User: My target is a DNA-binding helix-turn-helix protein, or possibly one domain of it: MKMSQTFMDAKQVSCDFFNGMCDYQKVLRLTRNGYLPGKKLGKSYLYIREELEKWTETNFSKPTWSKMKV

My starting design is an 84-residue minibinder: SSEIEEKKRRVLDKGVEMVQNGVSLETIRDLVYKVFGDYEDSEDFFILLVPLIRRRAKELAKKPPKKSKAELAEEFIKLLKELV

Modelled complex:
């Protein structure tokens, strides 16, 4: 558990934030599609744990899944 | 709608109870896919559940009264079917 980690790359998001339940390629795909809040940093993405947590809460509460409205 | 949000909340609460009773996230995933298997959204719904379940199970910091894993799984499936 990395409770103190504020910044993550896509591999850490897959392994730590999603407990391996959303693989690396899926994390990248969700980010490219605008669903997952990632910040482009050169060739890679940077993720902030608090923003991912807010994203999770917000999207779970919506009546629709990951359609364009998300 | 608020009805769908409440159904989702009940699913989440049950998932937290399951984890507190020793049910693995992999088992929870399998149950979600069992019910949602023909929907493209099953994976997306499950990946939203994971971080929510983990965080809430830690925040509660206590074990609820135990039900069997089979009872919990049946209740979870019932709640999932209300979303389909």
């Amino acid at each position: 558990m990395k409770m103190s980690q504020t910044f993550m790359d896509a591999k850490q998001v897959s392994c730590d934030f999603f407990n391996g339940m959303c693989d690396y390629q899926k994390v990248l795909r969700l980010t490219r599609n605008g669903y997952l809040p990632g910040k482009k940093l050169g060739k890679s993405y940077l993720y902030i744990r608090e923003e991912l947590e807010k994203w999770t809460e917000t999207n779970f509460s919506k009546p629709t899944w990951s359609k364009m409205k998300v | 709608s608020s009805e769908i949000e409440e159904k989702k909340r009940r699913v989440l609460d049950k998932g937290v109870e399951m984890v507190q009773n020793g049910v693995s996230l992999e088992t929870i995933r399998d149950l979600v896919y069992k019910v949602f298997g023909d929907y493209e959204d099953s994976e997306d719904f499950f990946i939203l559940l994971v971080p929510l379940i983990r965080r809430r199970a830690k925040e509660l910091a206590k074990k609820p009264p135990k039900k069997s894993k089979a009872e919990l799984a049946e209740e979870f499936i019932k709640l999932l079917k209300e979303l389909v």

How does it sit on the target?

Reply: The structures and outcomes I describe are all computed predictions, not measurements. Binder helix 3 supplies most of the interface. Its Phe45, Leu48, Leu49 and Leu52 gather around target Phe60, joined by Lys8 and Leu12 from helix 1. Binder Phe46, Ile47, Val50 and Pro51 cover a patch formed by target Phe17, Phe18, Met21 and Cys22. Further along helix 3, Arg55 and Arg56 pair with target Glu53 and Glu57.

User: I'm thinking about p.Arg55His, at the binder arginine that forms a salt bridge with target Glu53. Worth it?

Reply: Probably not; binding is predicted to fall. The variant has no reliable pose, but histidine is shorter and mostly uncharged, so it probably cannot maintain the bridge. The starting design remains the parent sequence, on which the next variant is built.

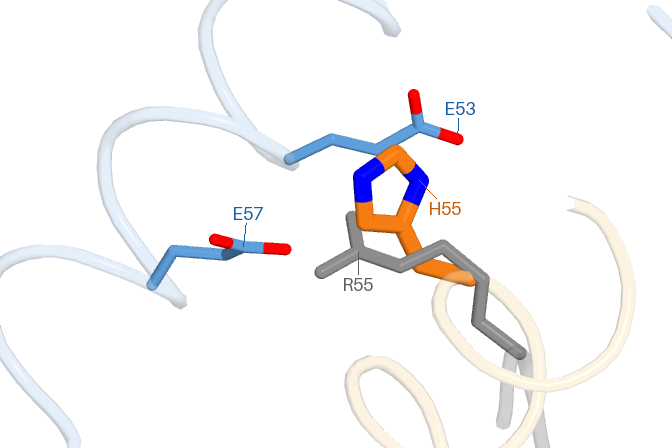
Binder p.Arg55His near target Glu53 and Glu57, with the old side chain gray, the new one orange and target residues blue. Throughout, dashed lines are the polar contacts of just the one model drawn; the description keeps to bonds found in a majority of the models.

User: Binder Asp41, early in helix 3, rests against target Trp65. Could p.Asp41Pro boost affinity?

Reply: No, it is expected to reduce binding, so the parent sequence stays. Where this variant docks is uncertain. Proline restricts the backbone and lacks an amide hydrogen, which may disturb this end of the helix.

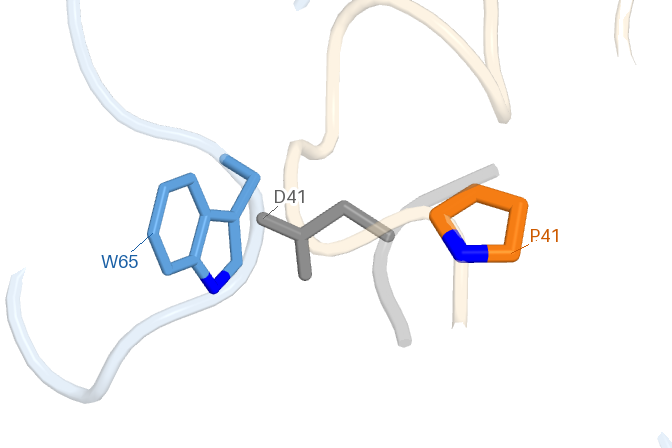
Binder p.Asp41Pro beside target Trp65, with the variant superimposed on the parent sequence's pose.

User: Assess whether p.Glu43Asp with p.Leu52His damages binding. In helix 3, Glu43 forms a salt bridge with target Lys26, and Leu52 lies against target Thr56, Glu57 and Phe60.

Reply: It does; predicted binding suffers badly, and neither substitution is kept. The complex is too uncertain to read contacts from. Aspartate has less reach, and histidine brings polarity to a hydrophobic contact, but this variant cannot separate their effects.

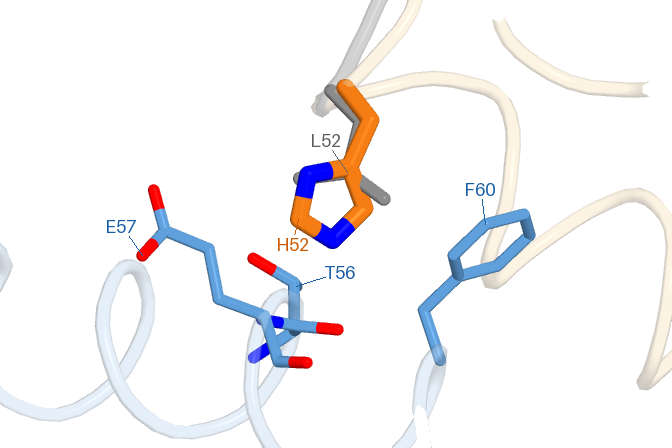
Binder p.Leu52His with target Thr56, Glu57 and Phe60.

User: Take p.Leu52Lys alone, replacing that same leucine beside target Phe60. Is binding increased, decreased or unchanged?

Reply: Decreased, and sharply, in the prediction. No dependable pose emerges. Burying a charge against an aromatic ring is costly, which suggests that this position needs a nonpolar side chain. Leu52 stays.

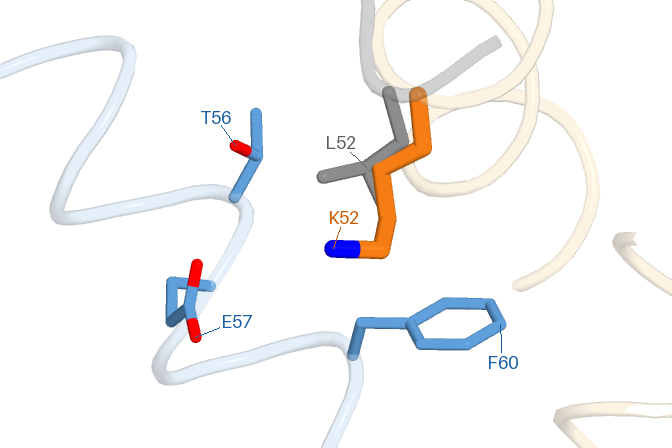
Binder p.Leu52Lys with target Thr56, Glu57 and Phe60.

User: Binder Leu12 reaches target Phe60 from helix 1. Does p.Leu12Glu leave binding unchanged?

Reply: No, modelled binding drops steeply, so the substitution is discarded. The binder cannot be placed with confidence. A carboxylate is probably a poor replacement for leucine in the hydrophobic cluster around that ring.

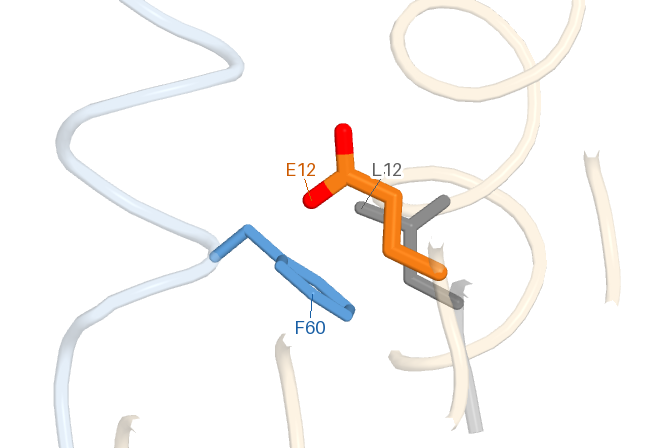
Binder p.Leu12Glu beside target Phe60.

User: Would you keep or drop p.Ile4Glu? Ile4, in binder helix 1, has no consistent contact with the target.

Reply: Keep it; predicted binding improves, and this becomes the parent sequence. Glu4 only grazes target Pro63, but the binder shifts: its Glu40 now meets target Lys69, and its Phe45 and Leu48 reach target Trp65. The gain may come from that repositioning more than from any contact of the glutamate itself.

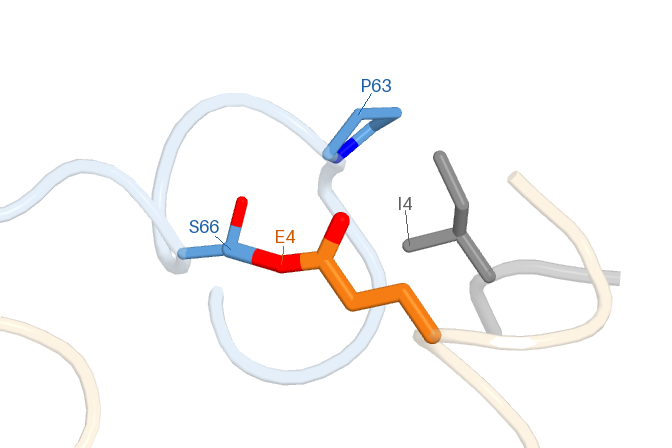
Binder p.Ile4Glu near target Pro63 and Ser66.

User: Binder Val50, in helix 3, now sits against target Met21. Is p.Val50Leu worth making?

Reply: Probably not; weaker binding is predicted, so Val50 stays. Leucine touches target Asn19 as well as Met21, and binder Arg54 gains a hydrogen bond to that asparagine. However, binder Lys8 loses its hydrogen bond to the backbone of target Lys62, while binder Glu40 and Phase45 leave target Lys69 and Trp65, respectively. Extra bulk here may lever other parts of the interface apart.

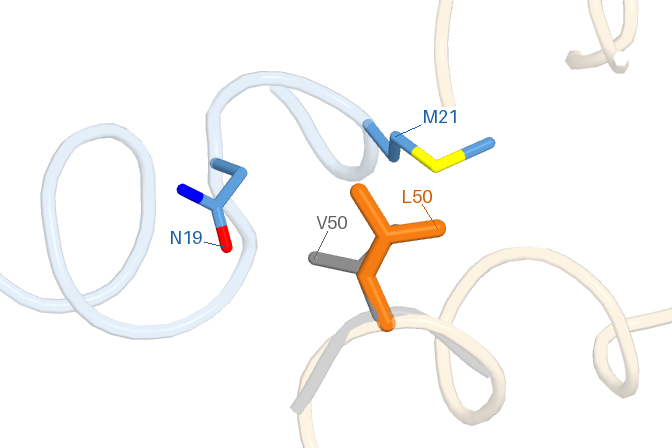
Binder p.Val50Leu with target Asn19 and Met21.

User: Could p.Glu5Tyr with p.Leu52His strengthen binding? Glu5, in helix 1, brushes target Ser61, and Leu52 still contacts target Thr56, Glu57 and Phe60.

Reply: No, binding is expected to be much weaker, and both are dropped. There is no trustworthy pose. The tyrosine's effect is not isolated, but every variant replacing binder Leu52 so far fares badly, making that loss the likelier cause.

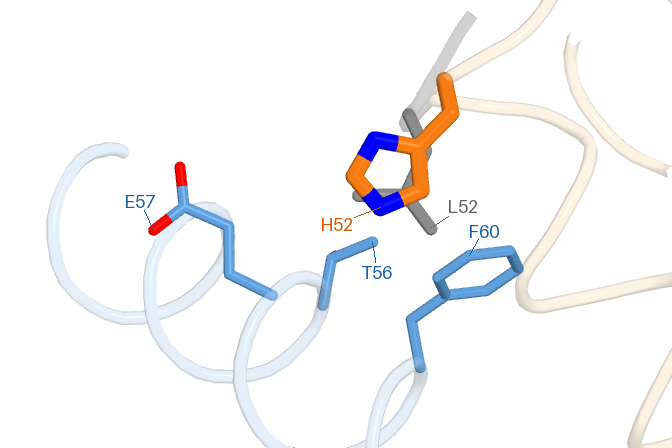
Binder p.Leu52His alongside target Thr56, Glu57 and Phe60.

User: Binder Leu48, in helix 3, nestles among target Trp55, Thr56, Asn59, Phe60 and Trp65. Assess whether p.Leu48Met harms binding.

Reply: It doesn't; computed binding is about the same. Methionine keeps those partners, and binder Lys8 adds a contact with target Ser61. A flexible hydrophobic chain can plausibly fill the same space. With no clear gain, the parent sequence retains leucine.

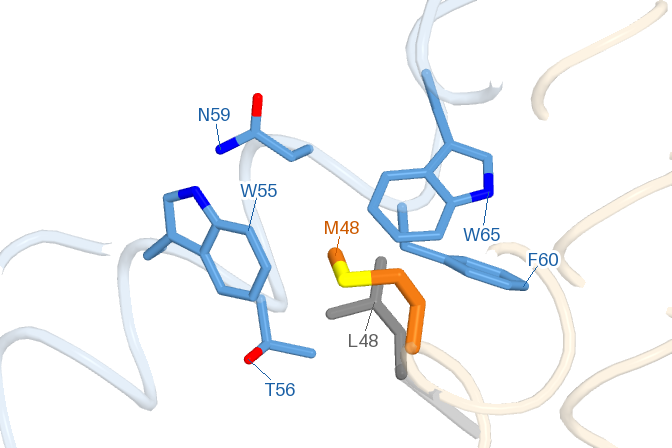
Binder p.Leu48Met among target Trp55, Thr56, Asn59, Phe60 and Trp65.

User: How would you classify p.Leu48Ile, in that same pocket: binding increased, decreased or unchanged?

Reply: Greatly decreased, by prediction, so Leu48 stays. Isoleucine touches the same residues, and binder Arg55 even gains a salt bridge with target Glu57, so the contacts don't explain the loss. Unlike leucine and methionine, isoleucine branches right beside the backbone, which may suit the pocket or the helix less well.

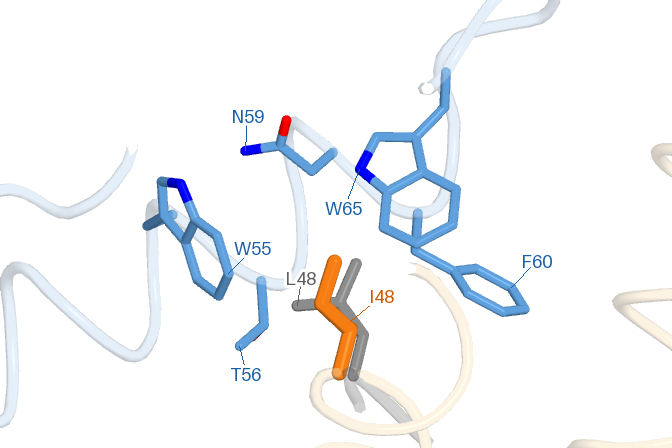
Binder p.Leu48Ile among target Trp55, Thr56, Asn59, Phe60 and Trp65.

User: Binder Phe45, in helix 3, leans on target Phe60 and Trp65. Is binding unchanged by p.Phe45Tyr?

Reply: No, predicted binding goes far down, and Phe45 is retained. Tyrosine keeps both partners, and binder Phe36 also reaches target Trp65, so the contacts offer no explanation. Perhaps the added hydroxyl is buried without a hydrogen-bond partner.

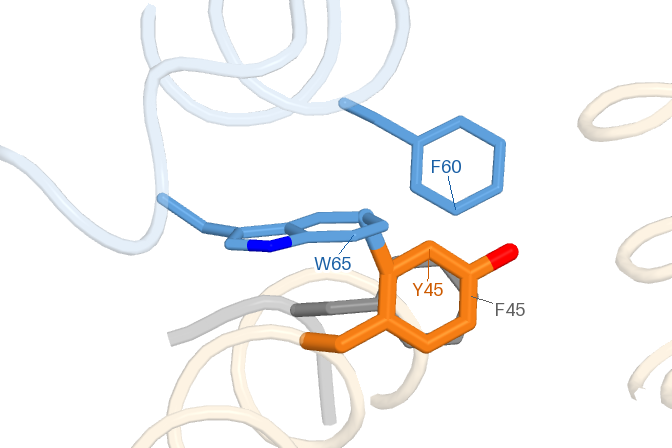
Binder p.Phe45Tyr with target Phe60 and Trp65.

User: Binder Glu43, in helix 3, now only skims target Lys26. Keep or drop p.Glu43Trp?

Reply: Keep it; modelled binding improves, giving a new parent sequence. Trp43 lies against target Cys22, Lys26 and Leu30. Binder Leu25 gains contact with target Met21, and binder Glu40 forms a salt bridge with target Lys69, though binder Asp44 loses its bridge to target Lys26. The broad ring probably covers nonpolar surface that glutamate leaves open.

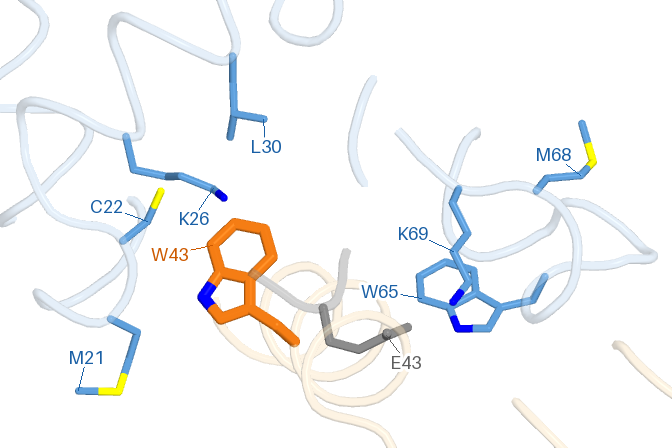
Binder p.Glu43Trp with target Met21, Cys22, Lys26, Leu30, Trp65, Met68 and Lys69.

User: I'm considering p.Asp41Gln with p.Ser42Ala, early in helix 3. Asp41 now has a salt bridge with target Lys69, while Ser42 makes no lasting target contact. Worth it?

Reply: Probably, yes. A gain in binding is predicted, and both join the parent sequence. Neither new residue steadily touches the target, and binder Glu40 also loses its bridge to target Lys69, so the contacts don't account for the gain. Glutamine and alanine generally favor helices and may steady this one, but neither can be credited alone.

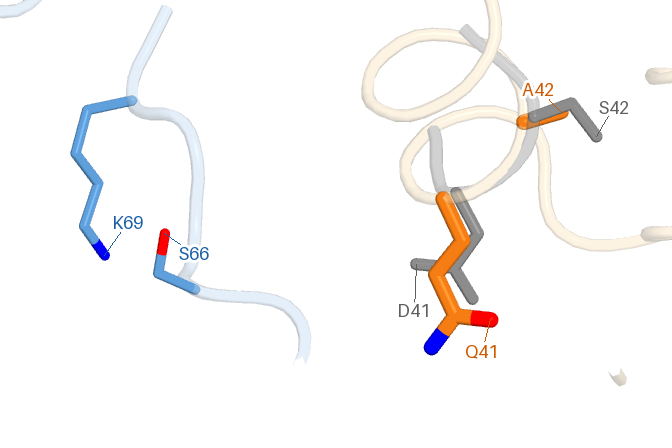
Binder p.Asp41Gln and p.Ser42Ala near target Ser66 and Lys69.

User: Could p.Trp43Glu with p.Leu60Gln raise affinity? Binder Trp43 currently touches target Cys22 and Lys26, and binder Leu60, later in helix 3, has no regular target partner.

Reply: No, binding is expected to weaken, so the parent sequence stands. Glu43 forms a salt bridge with target Lys26, and Gln60 makes no steady target contact. Binder Ile47 loses target Met21, and binder Arg54 loses a salt bridge with target Asp16. Removing the ring may be responsible, though the pairing leaves that open.

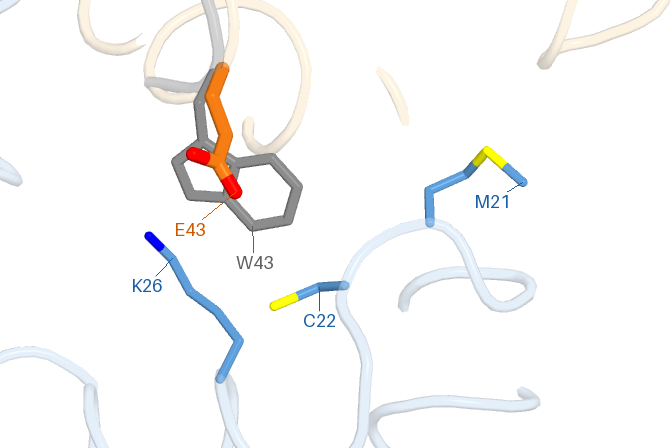
Binder p.Trp43Glu with target Met21, Cys22 and Lys26.

User: Assess whether p.Glu82Ala damages binding. Glu82 is in binder helix 4, clear of the target.

Reply: It doesn't; predicted binding is about level, and the substitution is not carried forward. Ala82 is likewise away from the interface, probably why it matters little, although binder Phe36 picks up a contact with target Trp65.

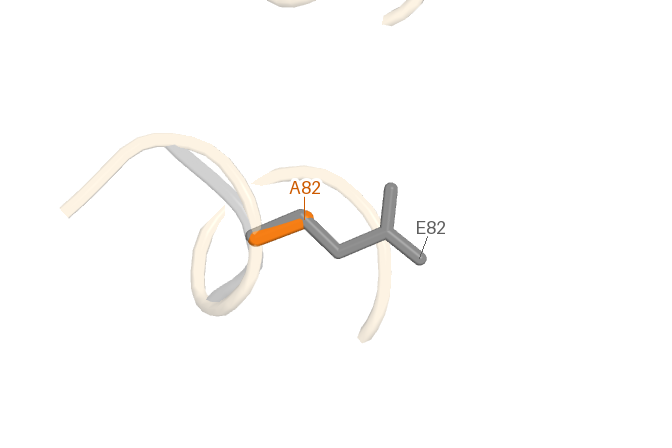
Binder p.Glu82Ala, with no target residue near enough to draw.

User: Classify p.Trp43Glu alone, replacing the ring against target Cys22 and Lys26: increased, decreased or unchanged?

Reply: Decreased, according to the prediction, so Trp43 stays. Glutamate again pairs with target Lys26, and binder Ile47 again loses target Met21. This isolates the substitution and suggests that broad packing is worth more here than a salt bridge.

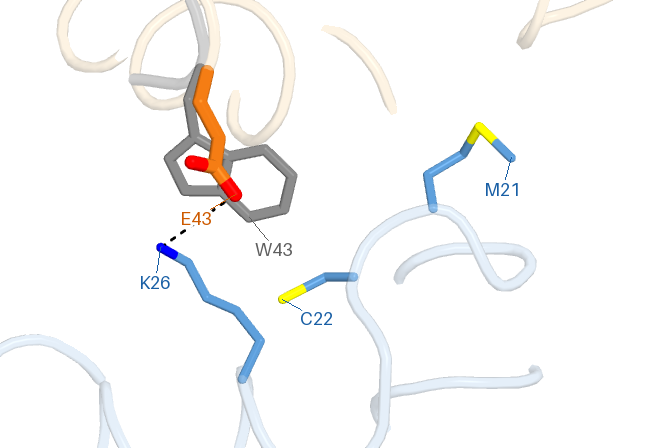
Binder p.Trp43Glu beside target Met21, Cys22 and Lys26.

User: Does p.Leu12Phe, at the helix 1 leucine touching target Phe60, leave binding as it is?

Reply: No, computed binding falls a long way, and Leu12 stays. Phenylalanine still touches target Phe60, so the contact alone doesn't explain it. Since glutamate also fares badly, the position probably needs leucine's size and shape as well as its hydrophobicity.

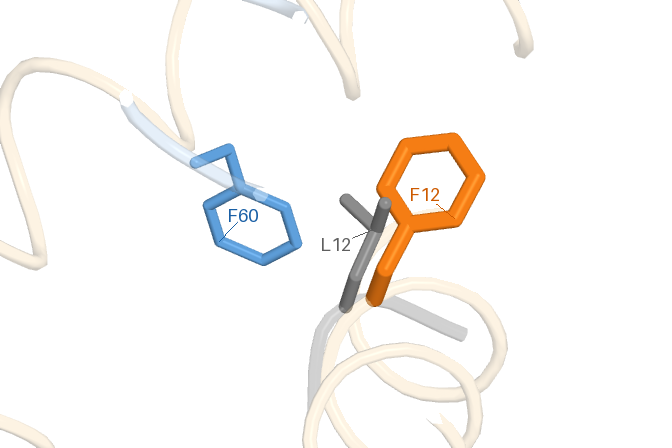
Binder p.Leu12Phe beside target Phe60.

User: Which design comes out best overall?

Reply: The one carrying p.Ile4Glu, p.Asp41Gln, p.Ser42Ala and p.Glu43Trp. It is predicted to bind far better than the starting design, with a confidently modelled interface. Its sequence is: SSEEEEKKRRVLDKGVEMVQNGVSLETIRDLVYKVFGDYEQAWDFFILLVPLIRRRAKELAKKPPKKSKAELAEEFIKLLKELV

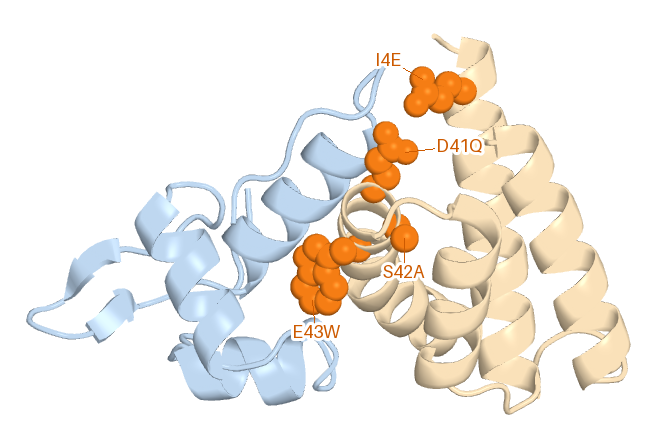
The whole final complex, with the target pale blue, the binder pale orange and side chains that differ from the start as orange spheres.

User: What does this target want from a binder?

Reply: The predictions favor a closely fitted hydrophobic cluster around target Phe60, built from binder Leu12, Phe45, Leu48, Leu49 and Leu52, with methionine tolerated at 48. Beside it, binder Phe46, Ile47, Val50 and Pro51 cover the patch around target Phe18 and Met21, and tryptophan at binder position 43 suits target Cys22 and Lys26 better than glutamate does. Binder Arg54, Arg55 and Arg56 supply long, positive side chains for target Asp16, Glu53 and Glu57, though only Arg55 is probed by a substitution. Outside the main contacts, the predictions favor binder Glu4, and Gln41 together with Ala42.

In the binder, they argue against glutamate at 12, lysine and probably histidine at 52, histidine at 55 and proline at 41. They also disfavor seemingly mild changes to the packing: more bulk at 12 or 50, a hydroxyl at 45, or branching beside the backbone at 48.